# Nanobody design against a DUF6966 domain protein

The target is a DUF6966 domain-containing protein from Alteromonadales, and the sequence used here may be a single domain of it. The binder is a nanobody (VHH).

Target sequence: MFDDMLSEMIELLKKSGNEHWTNWFQIAYDFNQSGKASESYRKVLGAYGGMGSFNDVFWNLPETEFARLEYLKGEIWNYAKANV

Starting nanobody: QVQLQESGGGLVQAGGSLRLSCAASGQTLSTYTVGWFRQAPGKEREFVALISWDGGSTYYADSVQGRFTISRDNAETTVYLQMNSLKPEDTAVYYCAARNRGYPGVGTSVIYWGQGTQVTVSS

A model of the two together, with the target as the first chain:
């Protein structure tokens, strides 16, 4: 579930051309796949705040995919926050 | 609670220029990342350009790169989209959108949308 959401969001970030956040969430995904769940959650949460954060941008995507990325963004935060 | 209004749309010949404006009622956009989107008939609304809340970064869709420029006025109350070398495929309703800069402890922030302004480019 969490890893599926991360994988899908990473693909949307790649499609949007956002290399910075693509790389960021790939690291979180790799932690999760290595059994390092706490590290994964903390890496995820590190994106959601401060100047230039993951919350400060619009996505270069058609509306349907834009809306899907925004949904995953919220759900991924909810999961990481609840389990960290 | 942020009310955005676009202006500057109209009918223009191919090769011409227009400048669109986006302003918020009763407040500045100084802490907002602002984007322009467009929706052609029968198509999904798509990204055109953004300017970050700090004014340091701009991004453009490939289809408009080199022809369109997004900017803010000095008072940070208005965001502009300068559209040069217009083509018939640029015909669309153009929307501005704004979201406040991110805060710690939230997973997403609200996006405020304007009502849209029509741009029609004749061949």
């Amino acid at each position: 579930m969490f890893d599926d959401m991360l994988s899908e969001m990473i693909e949307l970030l790649k499609k949007s051309g956002n290399e910075h956040w693509t790389n960021w969430f790939q690291i979180a995904y790799d932690f999760n796949q290595s059994g390092k769940a706490s590290e994964s959650y903390r890496k995820v949460l590190g994106a959601y705040g401060g100047m230039g954060s993951f919350n400060d941008v619009f996505w270069n995507l058609p509306e349907t995919e834009f809306a899907r990325l925004e949904y995953l963004k919220g759900e991924i935060w909810n999961y990481a926050k609840a389990n960290v | 609670q942020v009310q955005l209004q676009e202006s500057g749309g109209g009918l223009v010949q191919a090769g011409g220029s227009l400048r669109l404006s986006c302003a918020a009622s009763g407040q500045t956009l100084s802490t907002y990342t602002v984007g322009w989107f467009r929706q052609a008939p029968g198509k999904e609304r798509e990204f055109v350009a953004l300017i970050s809340w700090d004014g340091g970064s701009t991004y453009y869709a490939d289809s408009v790169q080199g022809r369109f420029t997004i900017s803010r006025d000095n008072a940070e109350t208005t965001v502009y989209l300068q559209m040069n070398s217009l083509k018939p495929e640029d015909t669309a309703v153009y929307y501005c959108a704004a979201r406040n800069r991110g805060y710690p402890g939230v997973g997403t922030s609200v996006i405020y949308w304007g009502q849209g302004t029509q741009v029609t480019v004749s061949s």

Residues are numbered sequentially along each chain, without an antibody numbering scheme. Every structure here is a prediction, and every statement about binding is inferred from those predictions rather than measured.

The site is a long target loop, from Y48 to P62, together with helical residues from E63 to W77. In the starting design, target F58 is surrounded by binder T33, F37, F47, L50, A97, R99 and I111. Target D56 forms hydrogen bonds with residues from all three CDRs, while the nanobody's framework residues E44 and R45 meet the start of the helix. Each trial modifies the best design so far and is compared with it.

## CDR3 beside the glycine-rich turn

Trial 1 makes the CDR3 substitution P104D, and predicted affinity is about the same. The proline rests against target G49, whereas the aspartate hydrogen bonds to the backbone of target G50. Binder R101 also gains contact with target M51, and binder S109 bonds to the backbone of target N55. These additions bring no clear benefit, and the starting design stays.

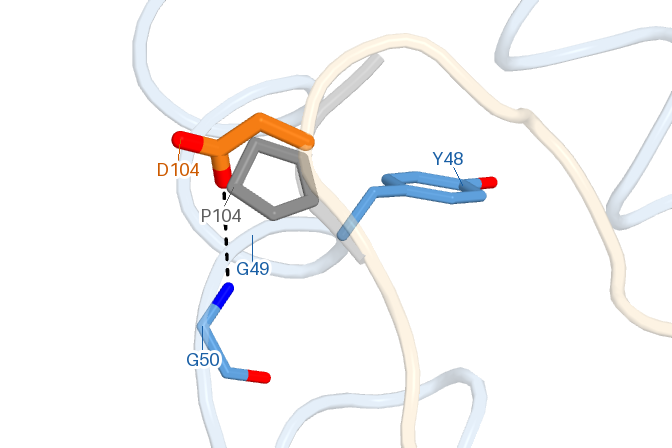
P104D near target Y48, G49 and G50, with the old side chain in gray, the new one in orange and target residues in blue. In every panel, a dashed line is a polar contact in that particular model; a bond that most other predictions lack is treated as absent in the text.

In trial 2, G102D leaves predicted affinity essentially unchanged. The glycine's backbone hydrogen bonds to target D56, but the aspartate finds no stable partner. New bonds from binder R99 and S109 to the backbone of target N55 may offset that loss. The substitution is not adopted here.

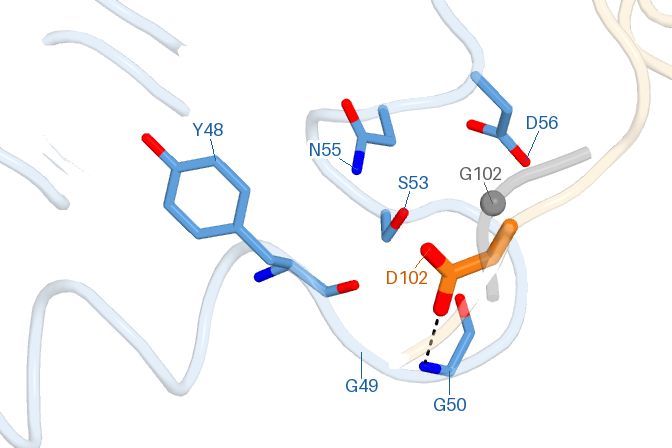
G102D with target Y48, G49, G50, S53, N55 and D56.

## The F58 pocket and the loop around D56

Trial 3 introduces L50F in CDR2, and predicted affinity increases. Leucine contacts only target F58, while phenylalanine lies against both V57 and F58. The larger, flat side chain probably covers this hydrophobic stretch more completely. L50F is carried forward.

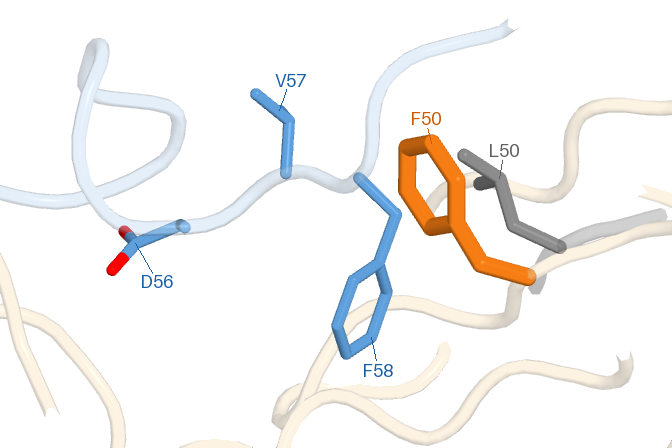
L50F beside target D56, V57 and F58.

Trial 4 pairs T33Y in CDR1 with G107N in CDR3, and predicted affinity is much lower. T33 bonds to the backbone of target D56 and fits against D56 and F58. The tyrosine still touches D56, but loses F58 and bonds to the backbone of target G52 instead. N107 settles against target W77, which the glycine only grazes.

Binder Y59, R99 and T108 gain contacts, but binder F47 loses target F58 and binder W53 loses target D56. A bulky ring at position 33 may displace these central contacts, although the trial does not separate the substitutions. Both are dropped.

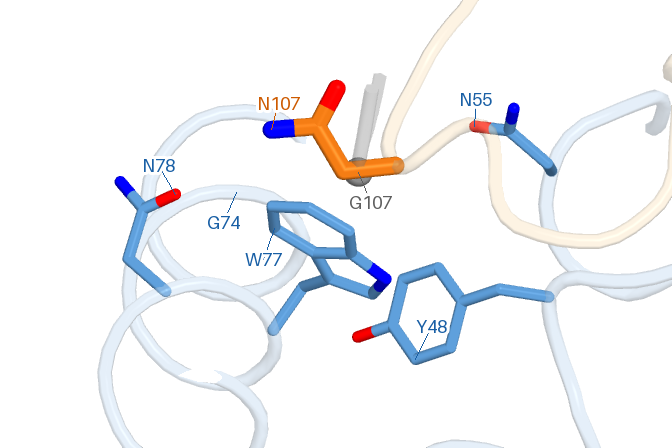
G107N with target Y48, N55, G74, W77 and N78.

With F50D and R99S in trial 5, predicted affinity decreases sharply. No reliable pose emerges, so only the old contacts can guide an explanation. F50 covers target V57 and F58. R99, in CDR3, bonds to the V57 backbone, lies against F58 and forms a salt bridge with target E70. Placing a charge against a hydrophobic patch and removing the arginine's reach could each be costly, and neither substitution is kept.

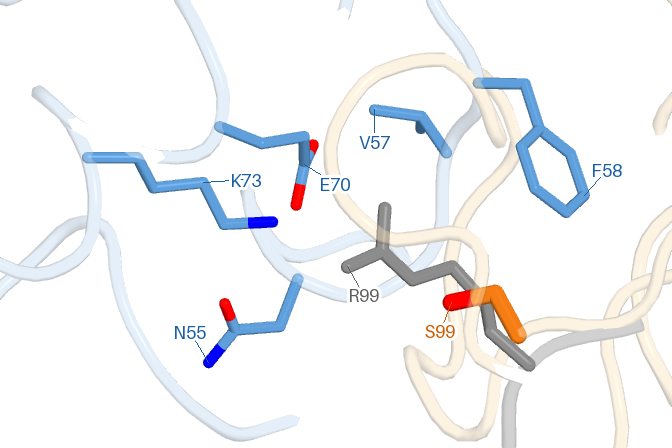
R99S, with the variant laid onto the earlier design's pose, near target N55, V57, F58, E70 and K73.

Trial 6 combines Y59W in CDR2 with G102S in CDR3, and predicted affinity holds level. Binder position 59 stays at the margin with either ring. The serine preserves the backbone bond to target D56, adds side-chain bonds to target S53 and D56, and touches N55. The contacts do not explain why this richer network brings no gain. Neither substitution goes forward.

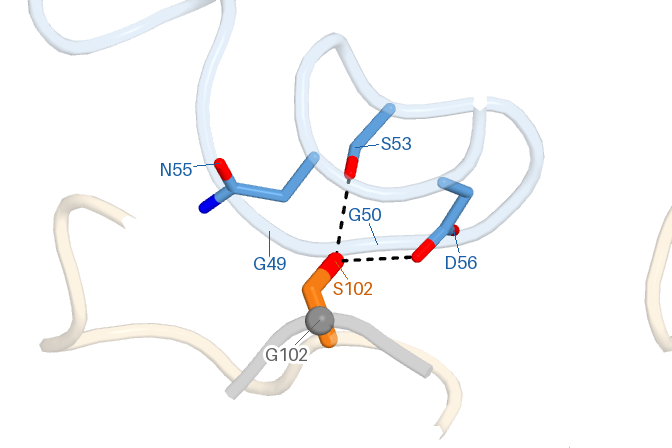
G102S among target G49, G50, S53, N55 and D56.

T33W and the CDR2 substitution D54I make up trial 7, where predicted affinity is far lower. The variant cannot be placed on the target with confidence. Beforehand, binder D54 only brushes target M51, whereas T33 sits against target D56 and F58. Crowding at position 33 would fit both this result and trial 4, though each includes a second substitution. The pair is discarded.

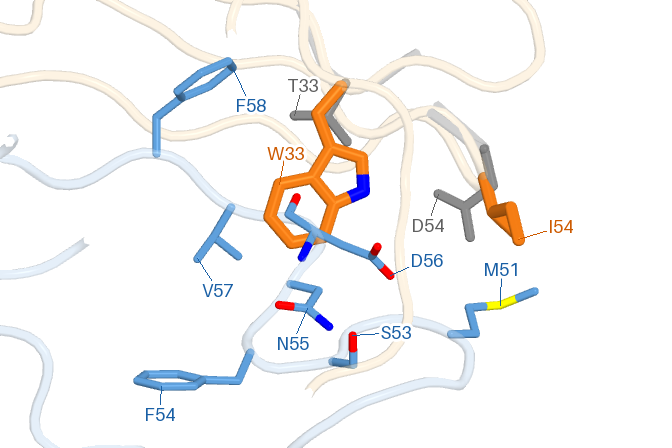
T33W and D54I, overlaid on the earlier design's pose, with target M51, S53, F54, N55, D56, V57 and F58.

## CDR3 between the target loop and helix

Trial 8 tests G105Y with V106S, and predicted affinity shows no real change. Tyrosine, like glycine, only skims target W77. Position 106 bonds to target N55 through its backbone, which serine can do as well as valine. Binder S109 gains a bond to the N55 backbone, but the best design so far stands.

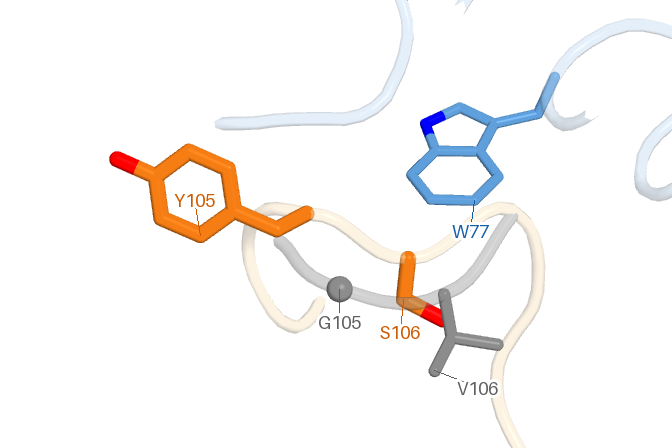
G105Y and V106S near target W77.

After T108E in trial 9, predicted affinity is lower. The threonine hydrogen bonds to target E70, while the glutamate loses that bond and makes only slight contact with target N55. Replacing a hydroxyl donor with a carboxylate near an acidic residue probably adds repulsion too. A new bond from binder R99 to the N55 backbone does not make up the difference, and T108 is retained.

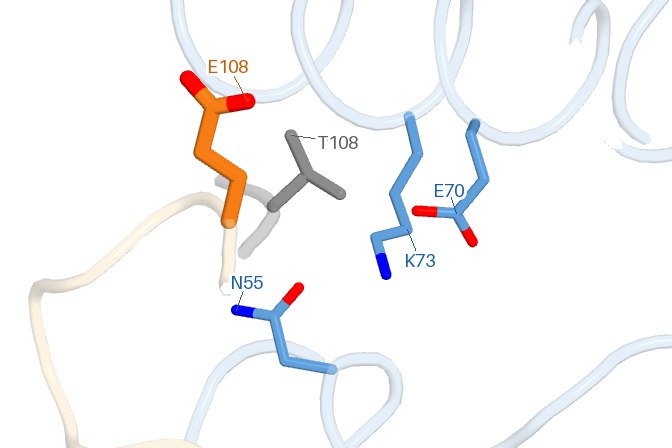
T108E with target N55, E70 and K73.

Trial 10 makes R101K and Y103F, with predicted affinity much as before. Both arginine and lysine are at the edge of contact with target D56. The ring at position 103 shifts from grazing target N55 to grazing Y48 and G49. Neither side chain appears to contribute much, and the substitutions are set aside.

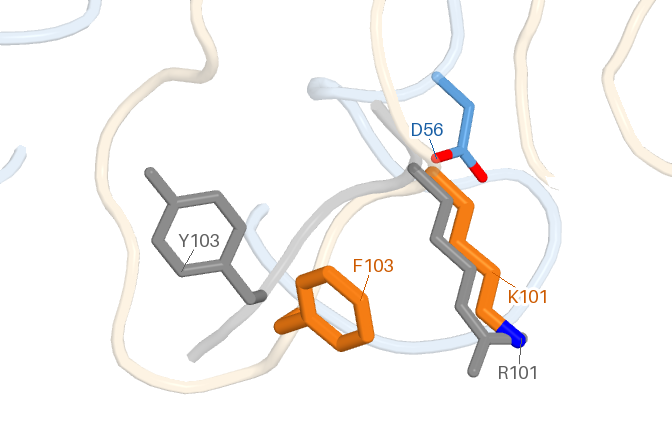
R101K and Y103F with target D56.

For N100E, in trial 11, predicted affinity is again similar. Asparagine and glutamate both scarcely reach target N55, which may explain why a negative charge is tolerated here. The backbone of binder G107 gains a bond to N55 without evident benefit, so N100 stays.

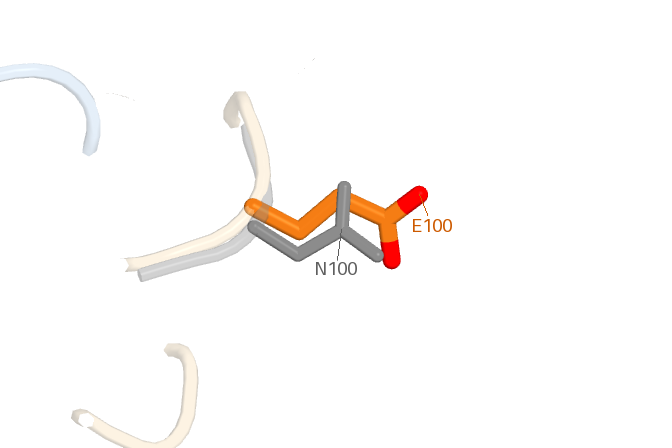
N100E, with no target residue close enough to be drawn.

## Contacts along target G49 to F58

Trial 12 joins V34I in CDR1 to D54P in CDR2, and predicted affinity decreases. Position 34 hardly meets target F58 before or after. The proline makes firmer contact with target M51 than the aspartate does, and binder S109 bonds to the backbone of target N55. However, binder W53 loses both its hydrogen bond and its packing with target D56. Proline restricts the backbone and may reorient the neighbouring tryptophan, though V34I could also contribute. Neither is kept.

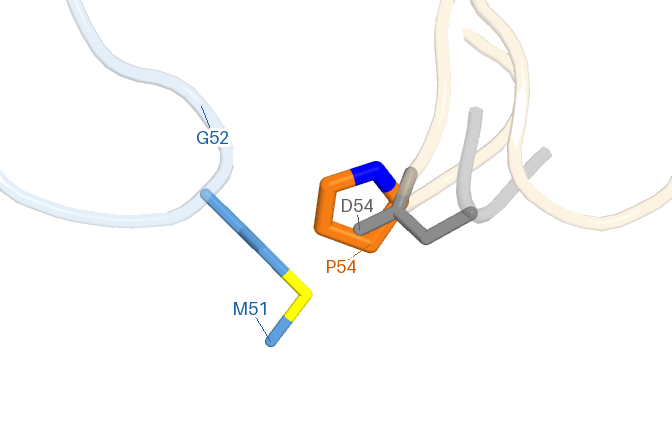
D54P beside target M51 and G52.

In trial 13, G102D is combined with S109T, and predicted affinity is higher. The aspartate keeps the glycine's backbone bond to target D56. It also hydrogen bonds to target S53, N55 and the G49 backbone, nestling against those residues. T109 sits against N55, which the serine hardly reaches. Binder R99 gains a bond to the N55 backbone, while binder V106 loses its bond to N55.

A short carboxylate suits a turn that offers backbone amides and small polar side chains. Yet G102D alone makes no difference in trial 2, so its engagement here may depend on T109, on F50 or on both. G102D and S109T are carried forward together.

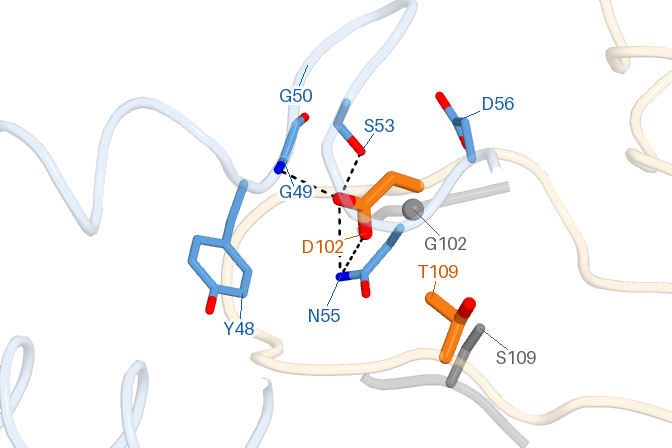
G102D and S109T with target Y48, G49, G50, S53, N55 and D56.

Y103K, in trial 14, leaves predicted affinity roughly where it is. Tyrosine and lysine each make only glancing contact with target G49, which fits the tolerance of phenylalanine in trial 10. Elsewhere, binder E44 loses a bond to the backbone of target E63 at no apparent cost. Y103 remains.

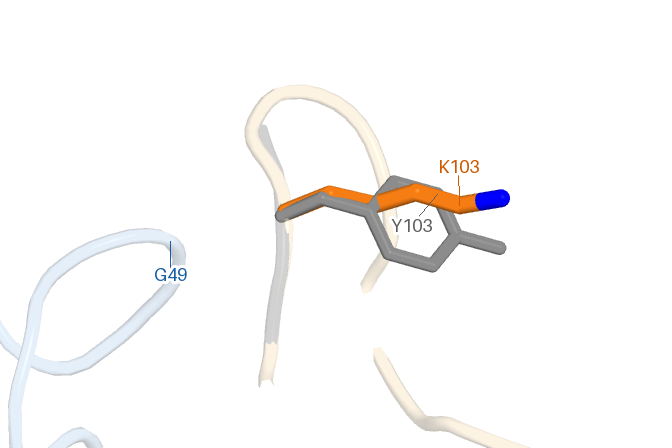
Y103K near target G49.

Trial 15 brings F50M and T109Q, and predicted affinity is lower. Methionine still contacts target V57 and F58, glutamine still contacts target N55, and binder V106 regains its backbone bond to N55. The contacts therefore do not account for the result. One possibility is that these flexible side chains fit less snugly than a rigid ring and a branched threonine. Both substitutions are dropped.

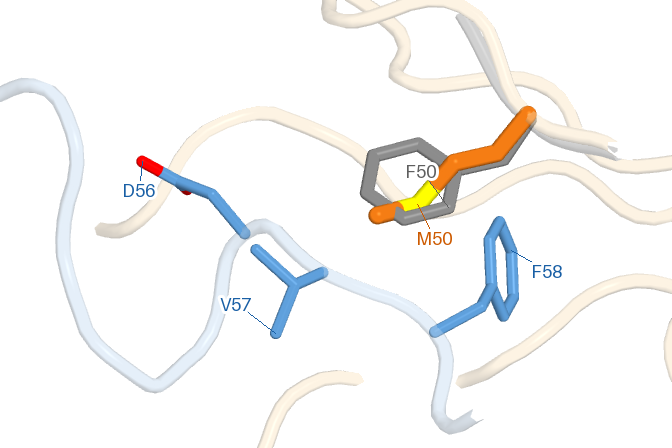
F50M beside target D56, V57 and F58.

Trial 16 makes P104E and V106Y in CDR3, and predicted affinity increases. Position 104 has only marginal contact with target G49, both before and after. V106 lightly touches target Y48, N55 and W77, whereas Y106 bonds to N55 through its backbone. Binder D102 and Y103 now form backbone-to-backbone bonds with target G50, and the backbone of binder G105 bonds to W77, although D102 no longer packs against G49.

Because the gains involve the binder's main chain, the pair probably acts by adjusting the shape of CDR3. Neither substitution can be credited alone, and both enter the best design so far.

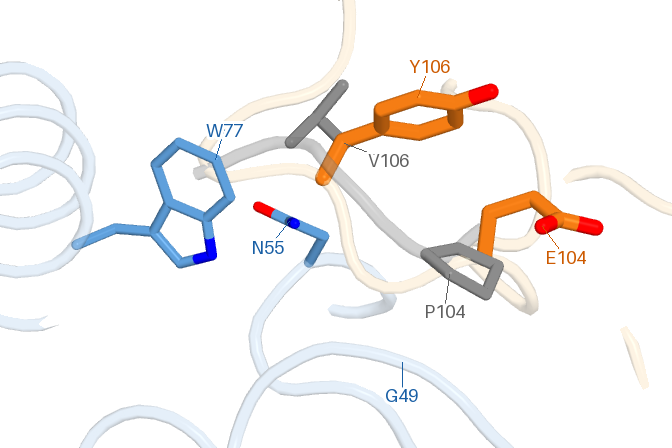
P104E and V106Y with target G49, N55 and W77.

## The floor of the F58 pocket and its surroundings

With G35I in CDR1 and Y59F in CDR2, trial 17 gives much lower predicted affinity. Binder position 59 has no lasting target contact in either form. The isoleucine presses against target F58, which the glycine hardly meets, but binder F37 and A97 lose F58 and binder F47 loses target W59. The added side chain probably occupies space that F58 needs to seat fully. Both substitutions are rejected.

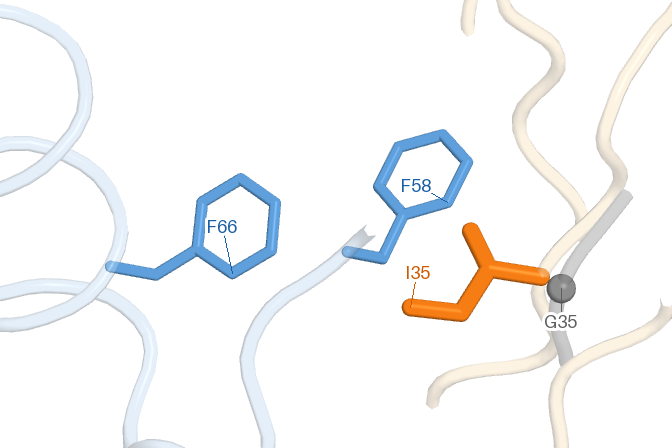
G35I with target F58 and F66.

Trial 18 applies the reversions F50L and D102G, and predicted affinity decreases greatly. Leucine keeps target F58 but loses V57. Glycine gives up the aspartate's hydrogen bonds to target G49, G50, S53, N55 and D56. Binder R99 also loses target N55, and binder Y103 loses its backbone bond to G50. Trial 3 suggests that leucine explains some of the decline, and the lost network suggests that D102 matters in this setting too. F50 and D102 stay.

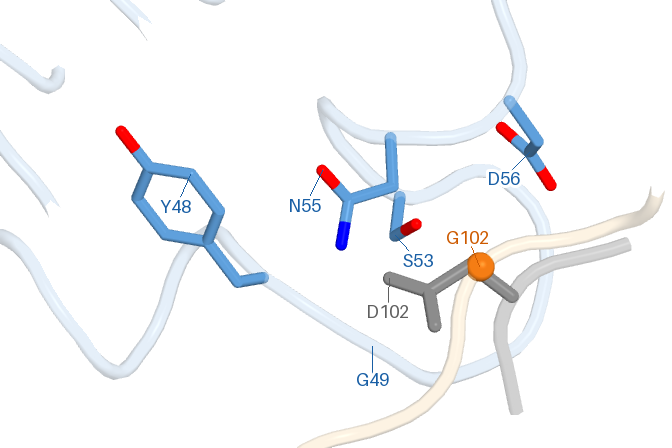
D102G with target Y48, G49, S53, N55 and D56.

In trial 19, G35K and Y59T give a far lower predicted affinity, and no trustworthy pose is obtained. Before the substitutions, binder Y59 has no stable target contact, while G35 lies just beside target F58. A long, charged lysine there would plausibly obstruct the hydrophobic pocket, in line with trial 17, but an effect of Y59T cannot be excluded. Neither is adopted.

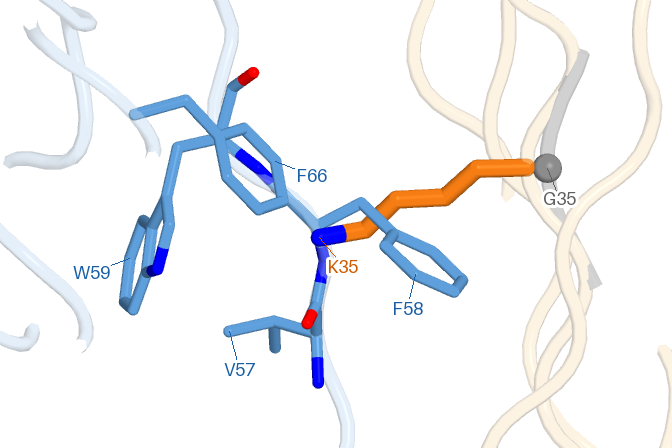
G35K, with the variant placed on the earlier design's pose, near target V57, F58, W59 and F66.

## The whole interface

The best design overall comes from trial 16. It carries L50F, G102D, P104E, V106Y and S109T. Its predicted affinity is much higher than that of the starting nanobody, and its interface is modelled with confidence.

Final nanobody: QVQLQESGGGLVQAGGSLRLSCAASGQTLSTYTVGWFRQAPGKEREFVAFISWDGGSTYYADSVQGRFTISRDNAETTVYLQMNSLKPEDTAVYYCAARNRDYEGYGTTVIYWGQGTQVTVSS

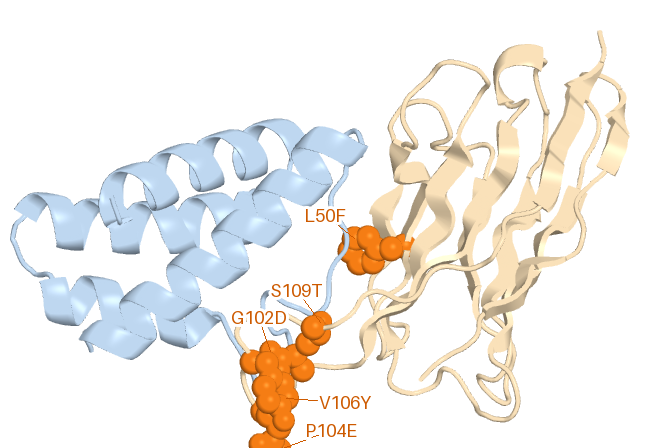
The final complex, with the target in pale blue, the binder in pale orange and the side chains that differ from the start as orange spheres.

The predictions favor a roomy hydrophobic pocket for target F58, lined by binder F37, F47, F50, A97 and I111. Phenylalanine is the best residue tried at position 50, and L50F is the only gain traced to a single substitution. Threonine at 33 and glycine at 35 appear to leave the necessary space, since every variant that enlarges either has much lower predicted affinity, although each also carries another substitution.

Around the pocket, the favored designs keep binder W53 against target M51 and D56, binder R99 reaching both the target loop and E70, and framework E44 and R45 against target P62 to T64. Along target G49 to D56, the predictions favor a short, acidic D102 together with a compact T109. They also favor the pair E104 and Y106, with which the CDR3 backbone makes further hydrogen bonds. Binder positions 100, 101, 103 and 105 tolerate the side chains tried.

The predictions argue against bulk at binder positions 33 and 35, charge in the hydrophobic lining of the pocket, glutamate at binder position 108 near target E70, and changes that pull binder W53 away from target D56. Extra contacts often leave predicted affinity unchanged, and the variants that raise it all keep target F58 enclosed and D56 hydrogen bonded.